Substitutions in a nanobody against a carrier domain protein

The target was a carrier domain-containing protein from Alphaproteobacteria.

Target sequence: MTTTLDRICANPLILDLLGAPEAKPDPSLKLVEDFHLDSLDMVELAMALEEEFQVEIPDEDWENAADMSLTQVAELVDRRVAVEQAKVAARAEAVKGR

Starting nanobody, numbered consecutively along the chain: QVQLQESGGGLVQAGGSLRLSCAASGSIGGIYGNGWYRQAPGKQRELVAHSFLFLADEYADSVKGRFTISRDNAKNTVYLQMNSLKPEDTAVYYCNAEEYVSPRRTDDYWGQGTQVTVSS

Backbone model:
Amino acid sequence: MTTTLDRICANPLILDLLGAPEAKPDPSLKLVEDFHLDSLDMVELAMALEEEFQVEIPDEDWENAADMSLTQVAELVDRRVAVEQAKVAARAEAVKGR
Amino acid sequence: QVQLQESGGGLVQAGGSLRLSCAASGSIGGIYGNGWYRQAPGKQRELVAHSFLFLADEYADSVKGRFTISRDNAKNTVYLQMNSLKPEDTAVYYCNAEEYVSPRRTDDYWGQGTQVTVSS
């Protein structure tokens, strides 16, 4: 079974941003404190996540980004995937109801 | 293209306060950072305050504890609250926005500046 965290850690752009090109990083490590991401790295991470998972992640969902671990990033992505899946389902039902 | 317009400058006595505003318009969706810079006559432009998405705000040592950068995202406006002003703070203040365009490409945008004069 492939988890959201597994997909994040398999994405080569994300691994490059984290400085972990070959190994699954420890998911308890923090984006800023442990991976030393700067502001531009955080923007690129957000964009890579939206591309990989085909979701929107509003800036307010990143409110405590400085303290986020990879596990918490995966949880954020799971929540946004659920939101997007609900939108797709609702739109498909509206089209059928025509 | 992003357009920035500063306001709120003026003449103030030492010890006083001003709040500068920087209203952004245009294609602002890629803005990930905002800053305030200042330039006194005969000197180079220097950073005063910087705010990036996701990270803590940064300040020049000379203004720490006196100045605060903030944002109102609903109004697309960045503020600089300036307290305990000193004659040394006299300068033209410029707002800046940084736009993420693509990997390894960012663009900078600048306002035209607003004069702050602090009299002793």

All structures and binding effects described here were computed, and none was measured.

Step 1. Changing leucine 53 to threonine, in the binder's CDR2, gave a poorer predicted binder. Neither this variant nor the starting design could be placed reliably on the target, so no contacts could explain the difference. The starting design remained the parent sequence.

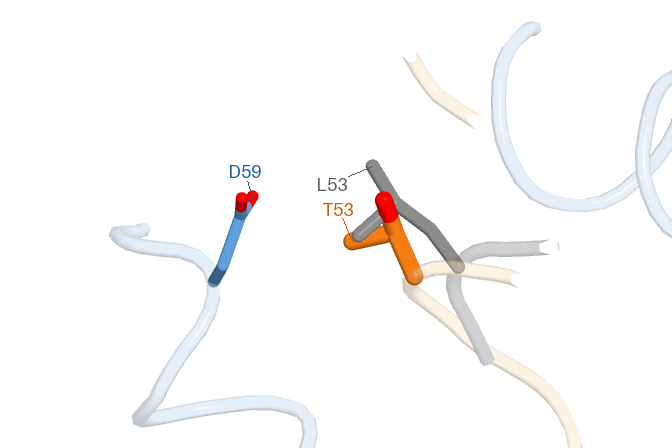
Leucine 53 to threonine beside target Asp59, with the old side chain in gray, the new one in orange and target residues in blue. Dashes in these pictures mark polar contacts in a single prediction; the text counts only contacts that most of the models share.

Step 2. With leucine 55 to phenylalanine, also in CDR2, computed binding went up. A defined pose now emerged, with the new ring resting against target Val32, Asp38, Ser39 and Met42. The broad aromatic face probably covered this partly hydrophobic patch more fully than leucine could. Phe55 entered the parent sequence.

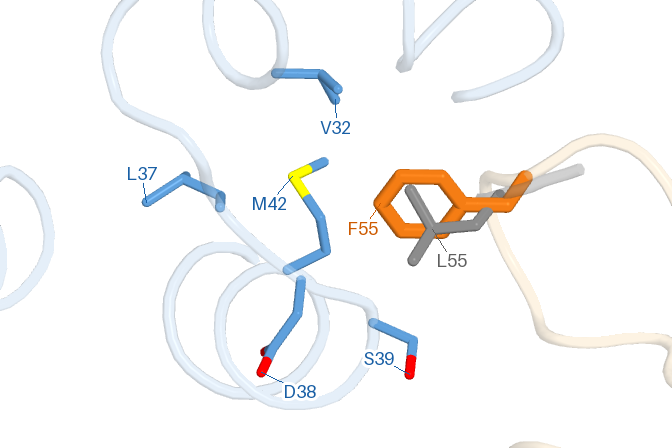
Leucine 55 to phenylalanine, with target Val32, Leu37, Asp38, Ser39 and Met42.

Step 3. Leucine 53 to threonine was combined with arginine 104 to lysine, threonine 106 to serine and aspartate 107 to valine in CDR3, and the predicted effect was neutral. Position 53 stayed against target Asp59, and a faint contact between position 104 and target Glu44 became a backbone hydrogen bond. Position 106 lost its contact with target Leu40, while position 107 had no lasting contact before or after. Gains and losses may have canceled, and none of the substitutions was kept.

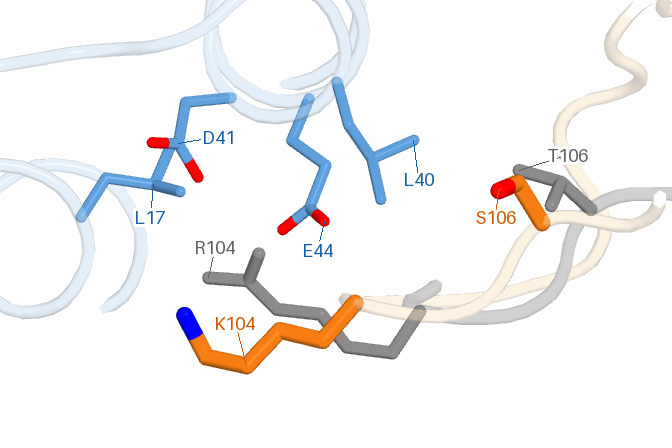
Arginine 104 to lysine and threonine 106 to serine, with target Leu17, Leu40, Asp41 and Glu44.

Step 4. Phenylalanine 52 to histidine, in CDR2, was computed to be unfavorable. The phenylalanine had lain against target Ser39, and with the smaller, more polar ring the pose became uncertain. That one contact did not reveal why histidine fitted poorly. The parent sequence kept Phe52.

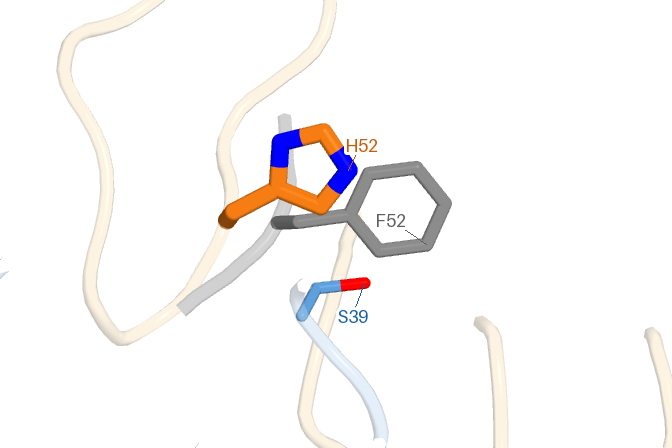
Phenylalanine 52 to histidine, with target Ser39.

Step 5. A variant carrying leucine 53 to proline, phenylalanine 54 to leucine, phenylalanine 55 to leucine and proline 103 to tryptophan ranked lower. It had no dependable pose. In the parent sequence, Leu53 had met target Asp59, and Pro103 had grazed target Glu44. Binder Phe54 had nestled against target Met42, Val43, Trp62 and Ala65, with Phe55 on the adjoining patch. Losing both rings was a plausible cause, although moving prolines could also have reshaped the loops. No single substitution could be blamed, and all were dropped.

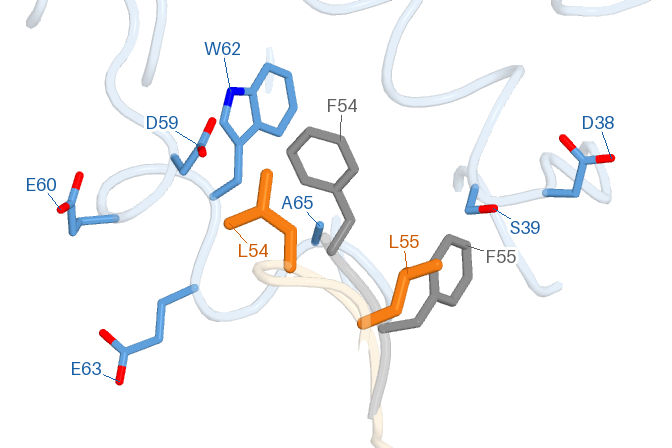
Phenylalanine 54 to leucine and phenylalanine 55 to leucine, laid onto the earlier pose, with target Asp38, Ser39, Asp59, Glu60, Trp62, Glu63 and Ala65.

Step 6. Replacing the binder's tyrosine 32 with asparagine, in CDR1, sent computed binding sharply down. The tyrosine had leaned on target Ser39 and Val43, roughly a helical turn apart, and without it the binder found no clear placement. A short amide presumably could not supply the same broad packing surface. Tyr32 stayed.

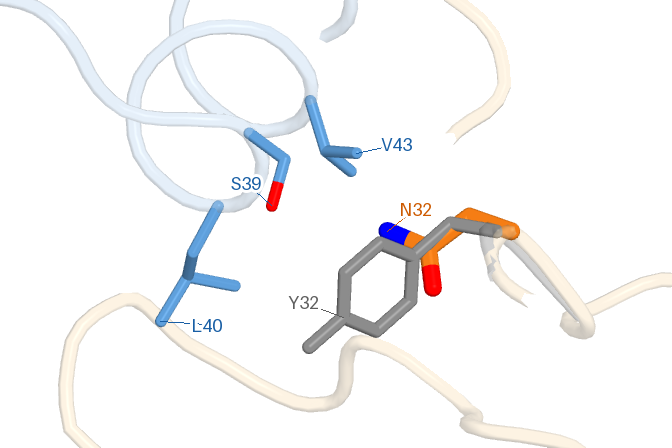
Tyrosine 32 to asparagine, laid onto the earlier pose, with target Ser39, Leu40 and Val43.

Step 7. Phenylalanine 55 to tyrosine produced a much poorer predicted binder. The substitution added only a hydroxyl to the ring that sat against target Val32, Asp38, Ser39 and Met42, yet the pose was no longer reliable. The site may have lacked room for that group, or buried it without a hydrogen-bonding partner. Phe55 was retained.

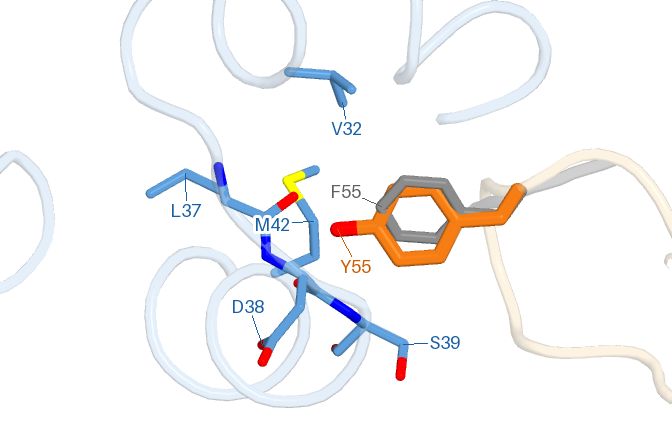
Phenylalanine 55 to tyrosine, laid onto the earlier pose, with target Val32, Leu37, Asp38, Ser39 and Met42.

Step 8. For leucine 53 to glutamine, the predicted effect was strongly negative. The leucine had rested against target Asp59, and although an amide can donate a hydrogen bond to a carboxylate, the variant did not settle into a trustworthy pose. A long, flexible polar side chain seemed ill suited here, and the parent sequence was unchanged.

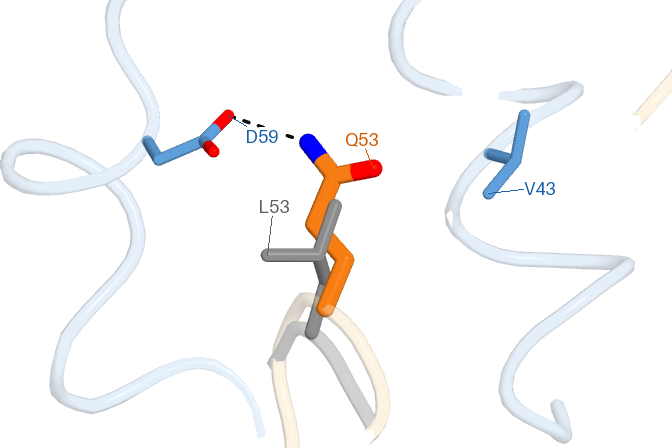
Leucine 53 to glutamine, with target Val43 and Asp59.

Step 9. Glycine 30 to leucine, in CDR1, was computed to be favorable. The glycine had made no lasting contact, whereas the leucine just reached target Val43. Meanwhile, binder Tyr32 lost its contact with target Ser39. So light a new contact explained the gain only in part, and replacing a flexible glycine may also have steadied the loop. Leu30 was carried forward.

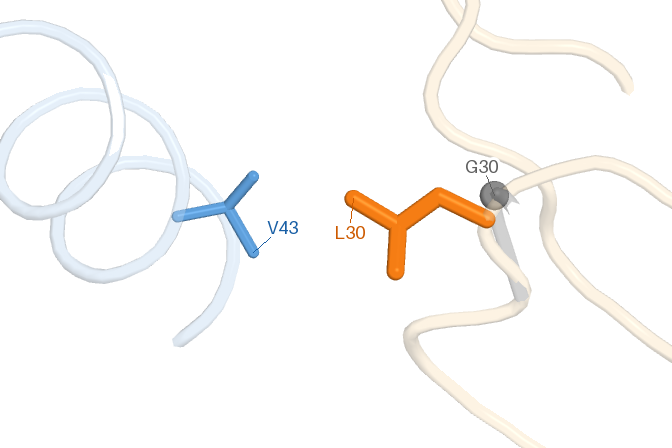
Glycine 30 to leucine, with target Val43.

Step 10. Leucine 53 to threonine, made alone in the new parent sequence, ranked lower. Both residues lay against target Asp59, but only the leucine version had a backbone hydrogen bond to target Ser39. Threonine branches close to the main chain and may have shifted the loop enough to break that bond. Leu53 stayed at this step.

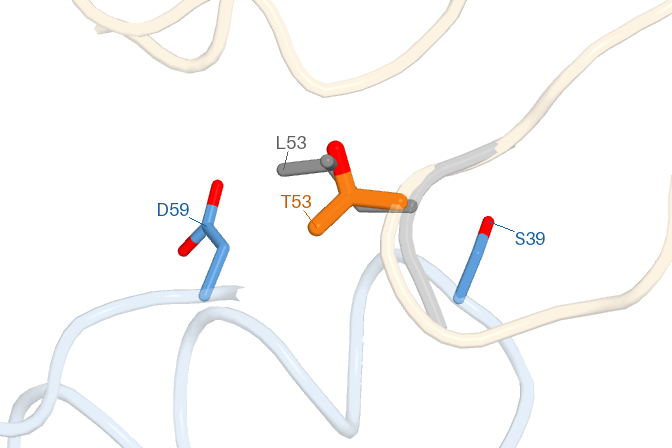
Leucine 53 to threonine, with target Ser39 and Asp59.

Step 11. Phenylalanine 52 to asparagine, leucine 53 to threonine, alanine 56 to glycine and threonine 106 to serine together gave a better predicted binder. The substituted positions themselves gained no contacts. Asn52 only brushed target Ser39, and Thr53 stayed against target Asp59 but gave up the backbone bond to Ser39. Position 56 remained off the target, and Ser106 had a lighter contact with target Leu40.

The gains appeared elsewhere, as binder Leu30 settled against target Val43, Tyr32 returned to target Ser39, and Phe54 reached target Ala46. Smaller side chains may have let these hydrophobic and aromatic groups seat more closely. Thr53 alone had been computed to be unfavorable, so its effect might have depended on its neighbors. No one substitution could be credited, and all four joined the parent sequence.

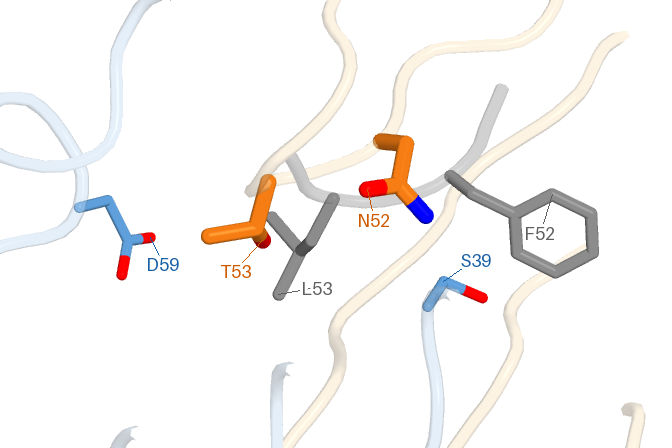
Leucine 53 to threonine and phenylalanine 52 to asparagine, with target Ser39 and Asp59.

Step 12. With the binder's tyrosine 32 changed to methionine, computed binding fell steeply. The ring had by now spanned target Ser39, Leu40 and Val43, and its removal again left the pose unresolved. Since neither polar asparagine nor hydrophobic methionine could stand in, the flat, rigid shape of tyrosine probably mattered. The substitution was discarded.

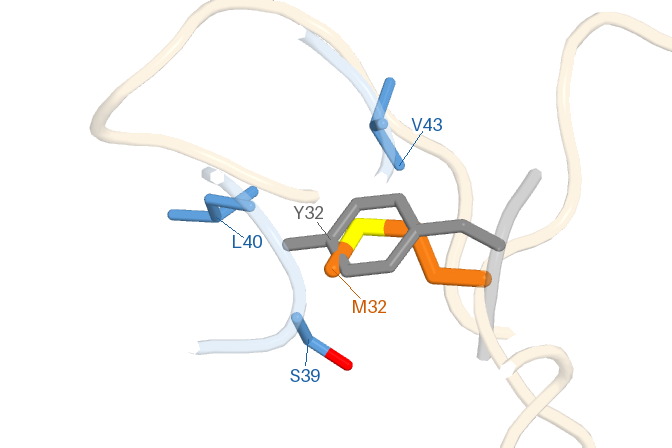
Tyrosine 32 to methionine, laid out with target Ser39, Leu40 and Val43.

Step 13. Arginine 104 to histidine, in CDR3, left predicted binding about level. The arginine's salt bridge with target Asp16 disappeared, while the backbone hydrogen bond to target Glu44 survived. This suggested that the salt bridge contributed little, as is common for ion pairs exposed to water. Histidine was not adopted.

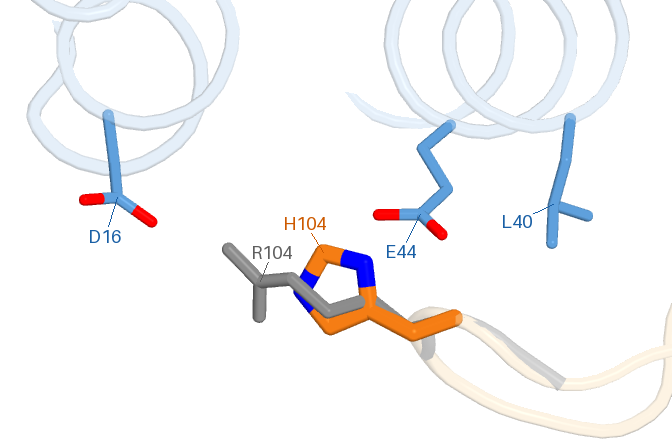
Arginine 104 to histidine, with target Asp16, Leu40 and Glu44.

Step 14. For arginine 104 to glutamate, the predicted effect was positive. The position lost both its salt bridge with target Asp16 and its backbone bond to target Glu44, and only grazed target Leu40. Elsewhere, binder Asn52 gained a hydrogen bond to target Ser39, binder Tyr100 gained one to target Glu44, and framework Arg71 formed a salt bridge with target Asp59. Packing was lost between binder Leu30 and target Val43, binder Phe54 and target Ala46, and binder Tyr100 and target Leu40.

Simply removing arginine seemed insufficient, since histidine had changed little. The negative charge may have steered the loop away from the target's acidic residues and allowed a better overall fit. Glu104 became part of the parent sequence.

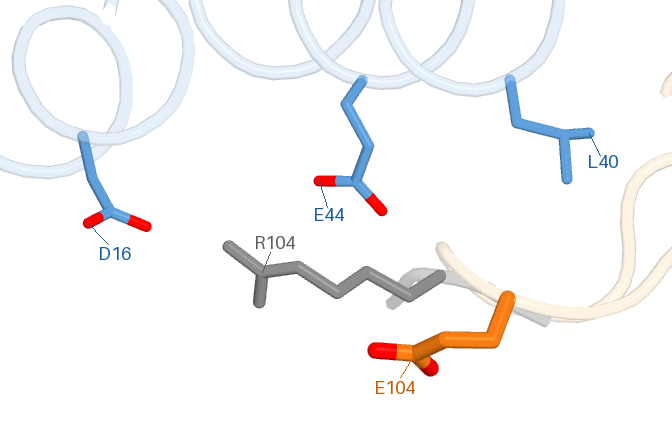
Arginine 104 to glutamate, with target Asp16, Leu40 and Glu44.

Step 15. Tyrosine 100 to leucine, in CDR3, ranked far lower. The tyrosine had covered target Val43, Glu44 and Met47 while hydrogen bonding to Glu44, and the leucine variant could not be positioned with confidence. Leucine offered neither an aromatic face nor a hydroxyl, and either loss could have mattered. Tyr100 was kept.

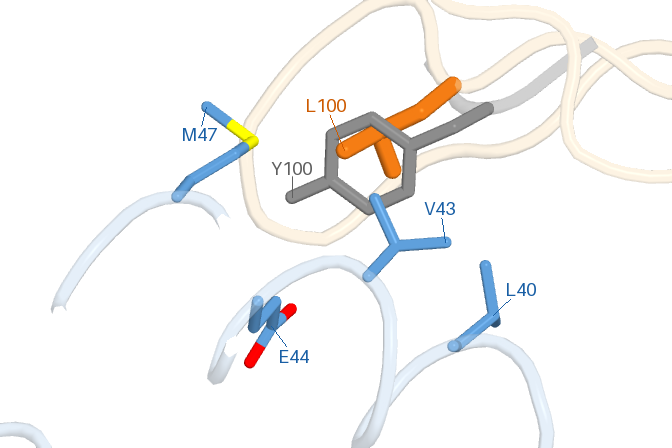
Tyrosine 100 to leucine, with target Leu40, Val43, Glu44 and Met47.

Step 16. Proline 103 to asparagine, in the same loop, was computed to be unfavorable. The proline had sat snugly against target Glu44, which the asparagine hardly reached. Binder Phe54 regained target Ala46 and binder Tyr100 regained target Leu40, but these contacts apparently did not compensate. Proline may have both supplied packing and held the loop in shape, and it remained in the parent sequence.

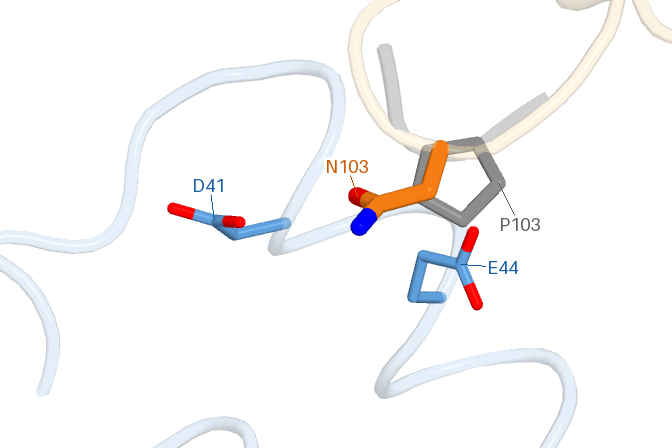
Proline 103 to asparagine, with target Asp41 and Glu44.

Step 17. Combining the binder's tyrosine 32 to aspartate, proline 103 to tryptophan, arginine 105 to tyrosine and serine 106 to aspartate drove computed binding far down. No reliable pose remained. The variant gave up the Tyr32 ring on target Ser39, Leu40 and Val43, and the proline on target Glu44, while positions 105 and 106 had only skimmed target Leu40. Earlier single substitutions made the loss of Tyr32 and Pro103 the likely causes, though this step could not separate them from the others. Nothing was carried forward.

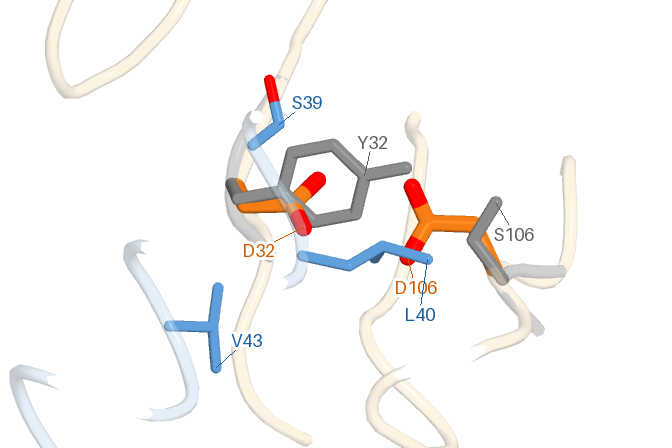
Tyrosine 32 to aspartate and serine 106 to aspartate, laid onto the earlier pose, with target Ser39, Leu40 and Val43.

Step 18. Serine 102 to threonine, in CDR3, made no appreciable difference to computed binding. Both residues made only glancing contact with target Leu40, so the extra methyl group probably had little to press against. The parent sequence kept Ser102.

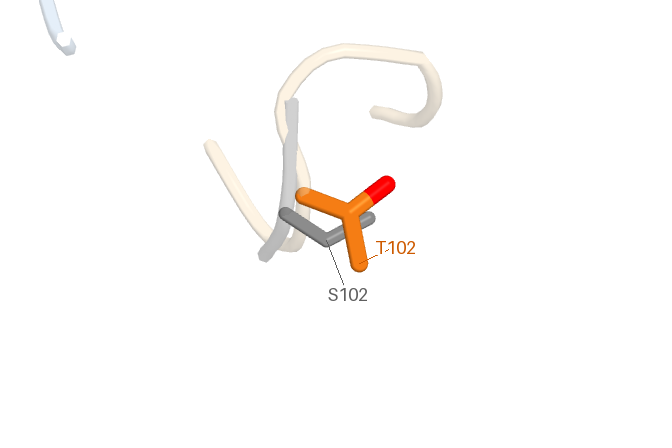
Serine 102 to threonine, with no target residue near enough to be drawn.

The best design was the one reached at step 14, which carried Leu30, Asn52, Thr53, Phe55, Gly56, Glu104 and Ser106. It was a far better predicted binder than the start, although its modelled interface was only moderately certain.

Final nanobody: QVQLQESGGGLVQAGGSLRLSCAASGSIGLIYGNGWYRQAPGKQRELVAHSNTFFGDEYADSVKGRFTISRDNAKNTVYLQMNSLKPEDTAVYYCNAEEYVSPERSDDYWGQGTQVTVSS

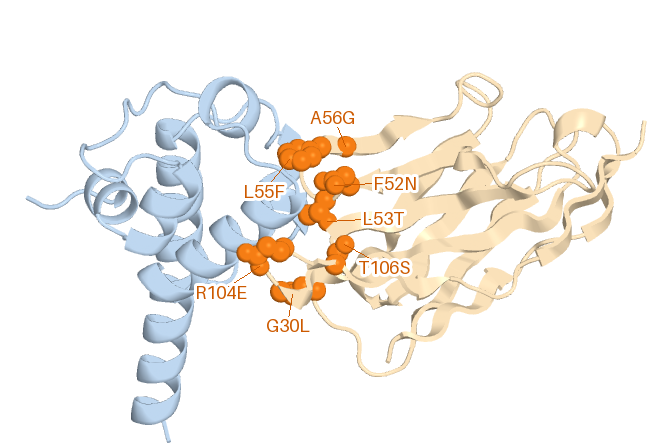
The whole final complex, with the target in pale blue, the binder in pale orange and the side chains that differ from the start as orange spheres.

The predictions favored aromatic side chains around the target's helical stretch from Ser39 to Met47. Binder Tyr32 covered target Ser39, Leu40 and Val43, and binder Tyr100 covered target Val43, Glu44 and Met47, with a hydrogen bond to Glu44. Binder Phe55 lay against target Val32, Asp38, Ser39, Met42 and Ala66, where an aromatic ring without a hydroxyl was preferred. Binder Phe54 met target Met42, Val43, Trp62 and Ala65, although it was never changed alone. Nonpolar side chains added further packing, with binder Leu30 finally on target Met47 and binder Pro103 on target Glu44.

Polar contacts completed the predicted site. Binder Asn52 hydrogen bonded to target Ser39, while target Asp59 received packing from binder Thr53, a salt bridge from framework Arg71 and a hydrogen bond from framework Asn73. Asn52 and Thr53 were supported only as part of a group, and the framework pair was not varied. At binder position 104, glutamate was preferred despite making little contact itself.

The predictions argued most strongly against replacing binder Tyr32 or Tyr100 with the non-aromatic residues tried, adding a hydroxyl to Phe55, or placing glutamine at position 53. They also disfavored histidine at 52, asparagine at 103 and threonine at 53 on its own. Overall, they favored keeping the aromatic core intact and adjusting the loop residues around it.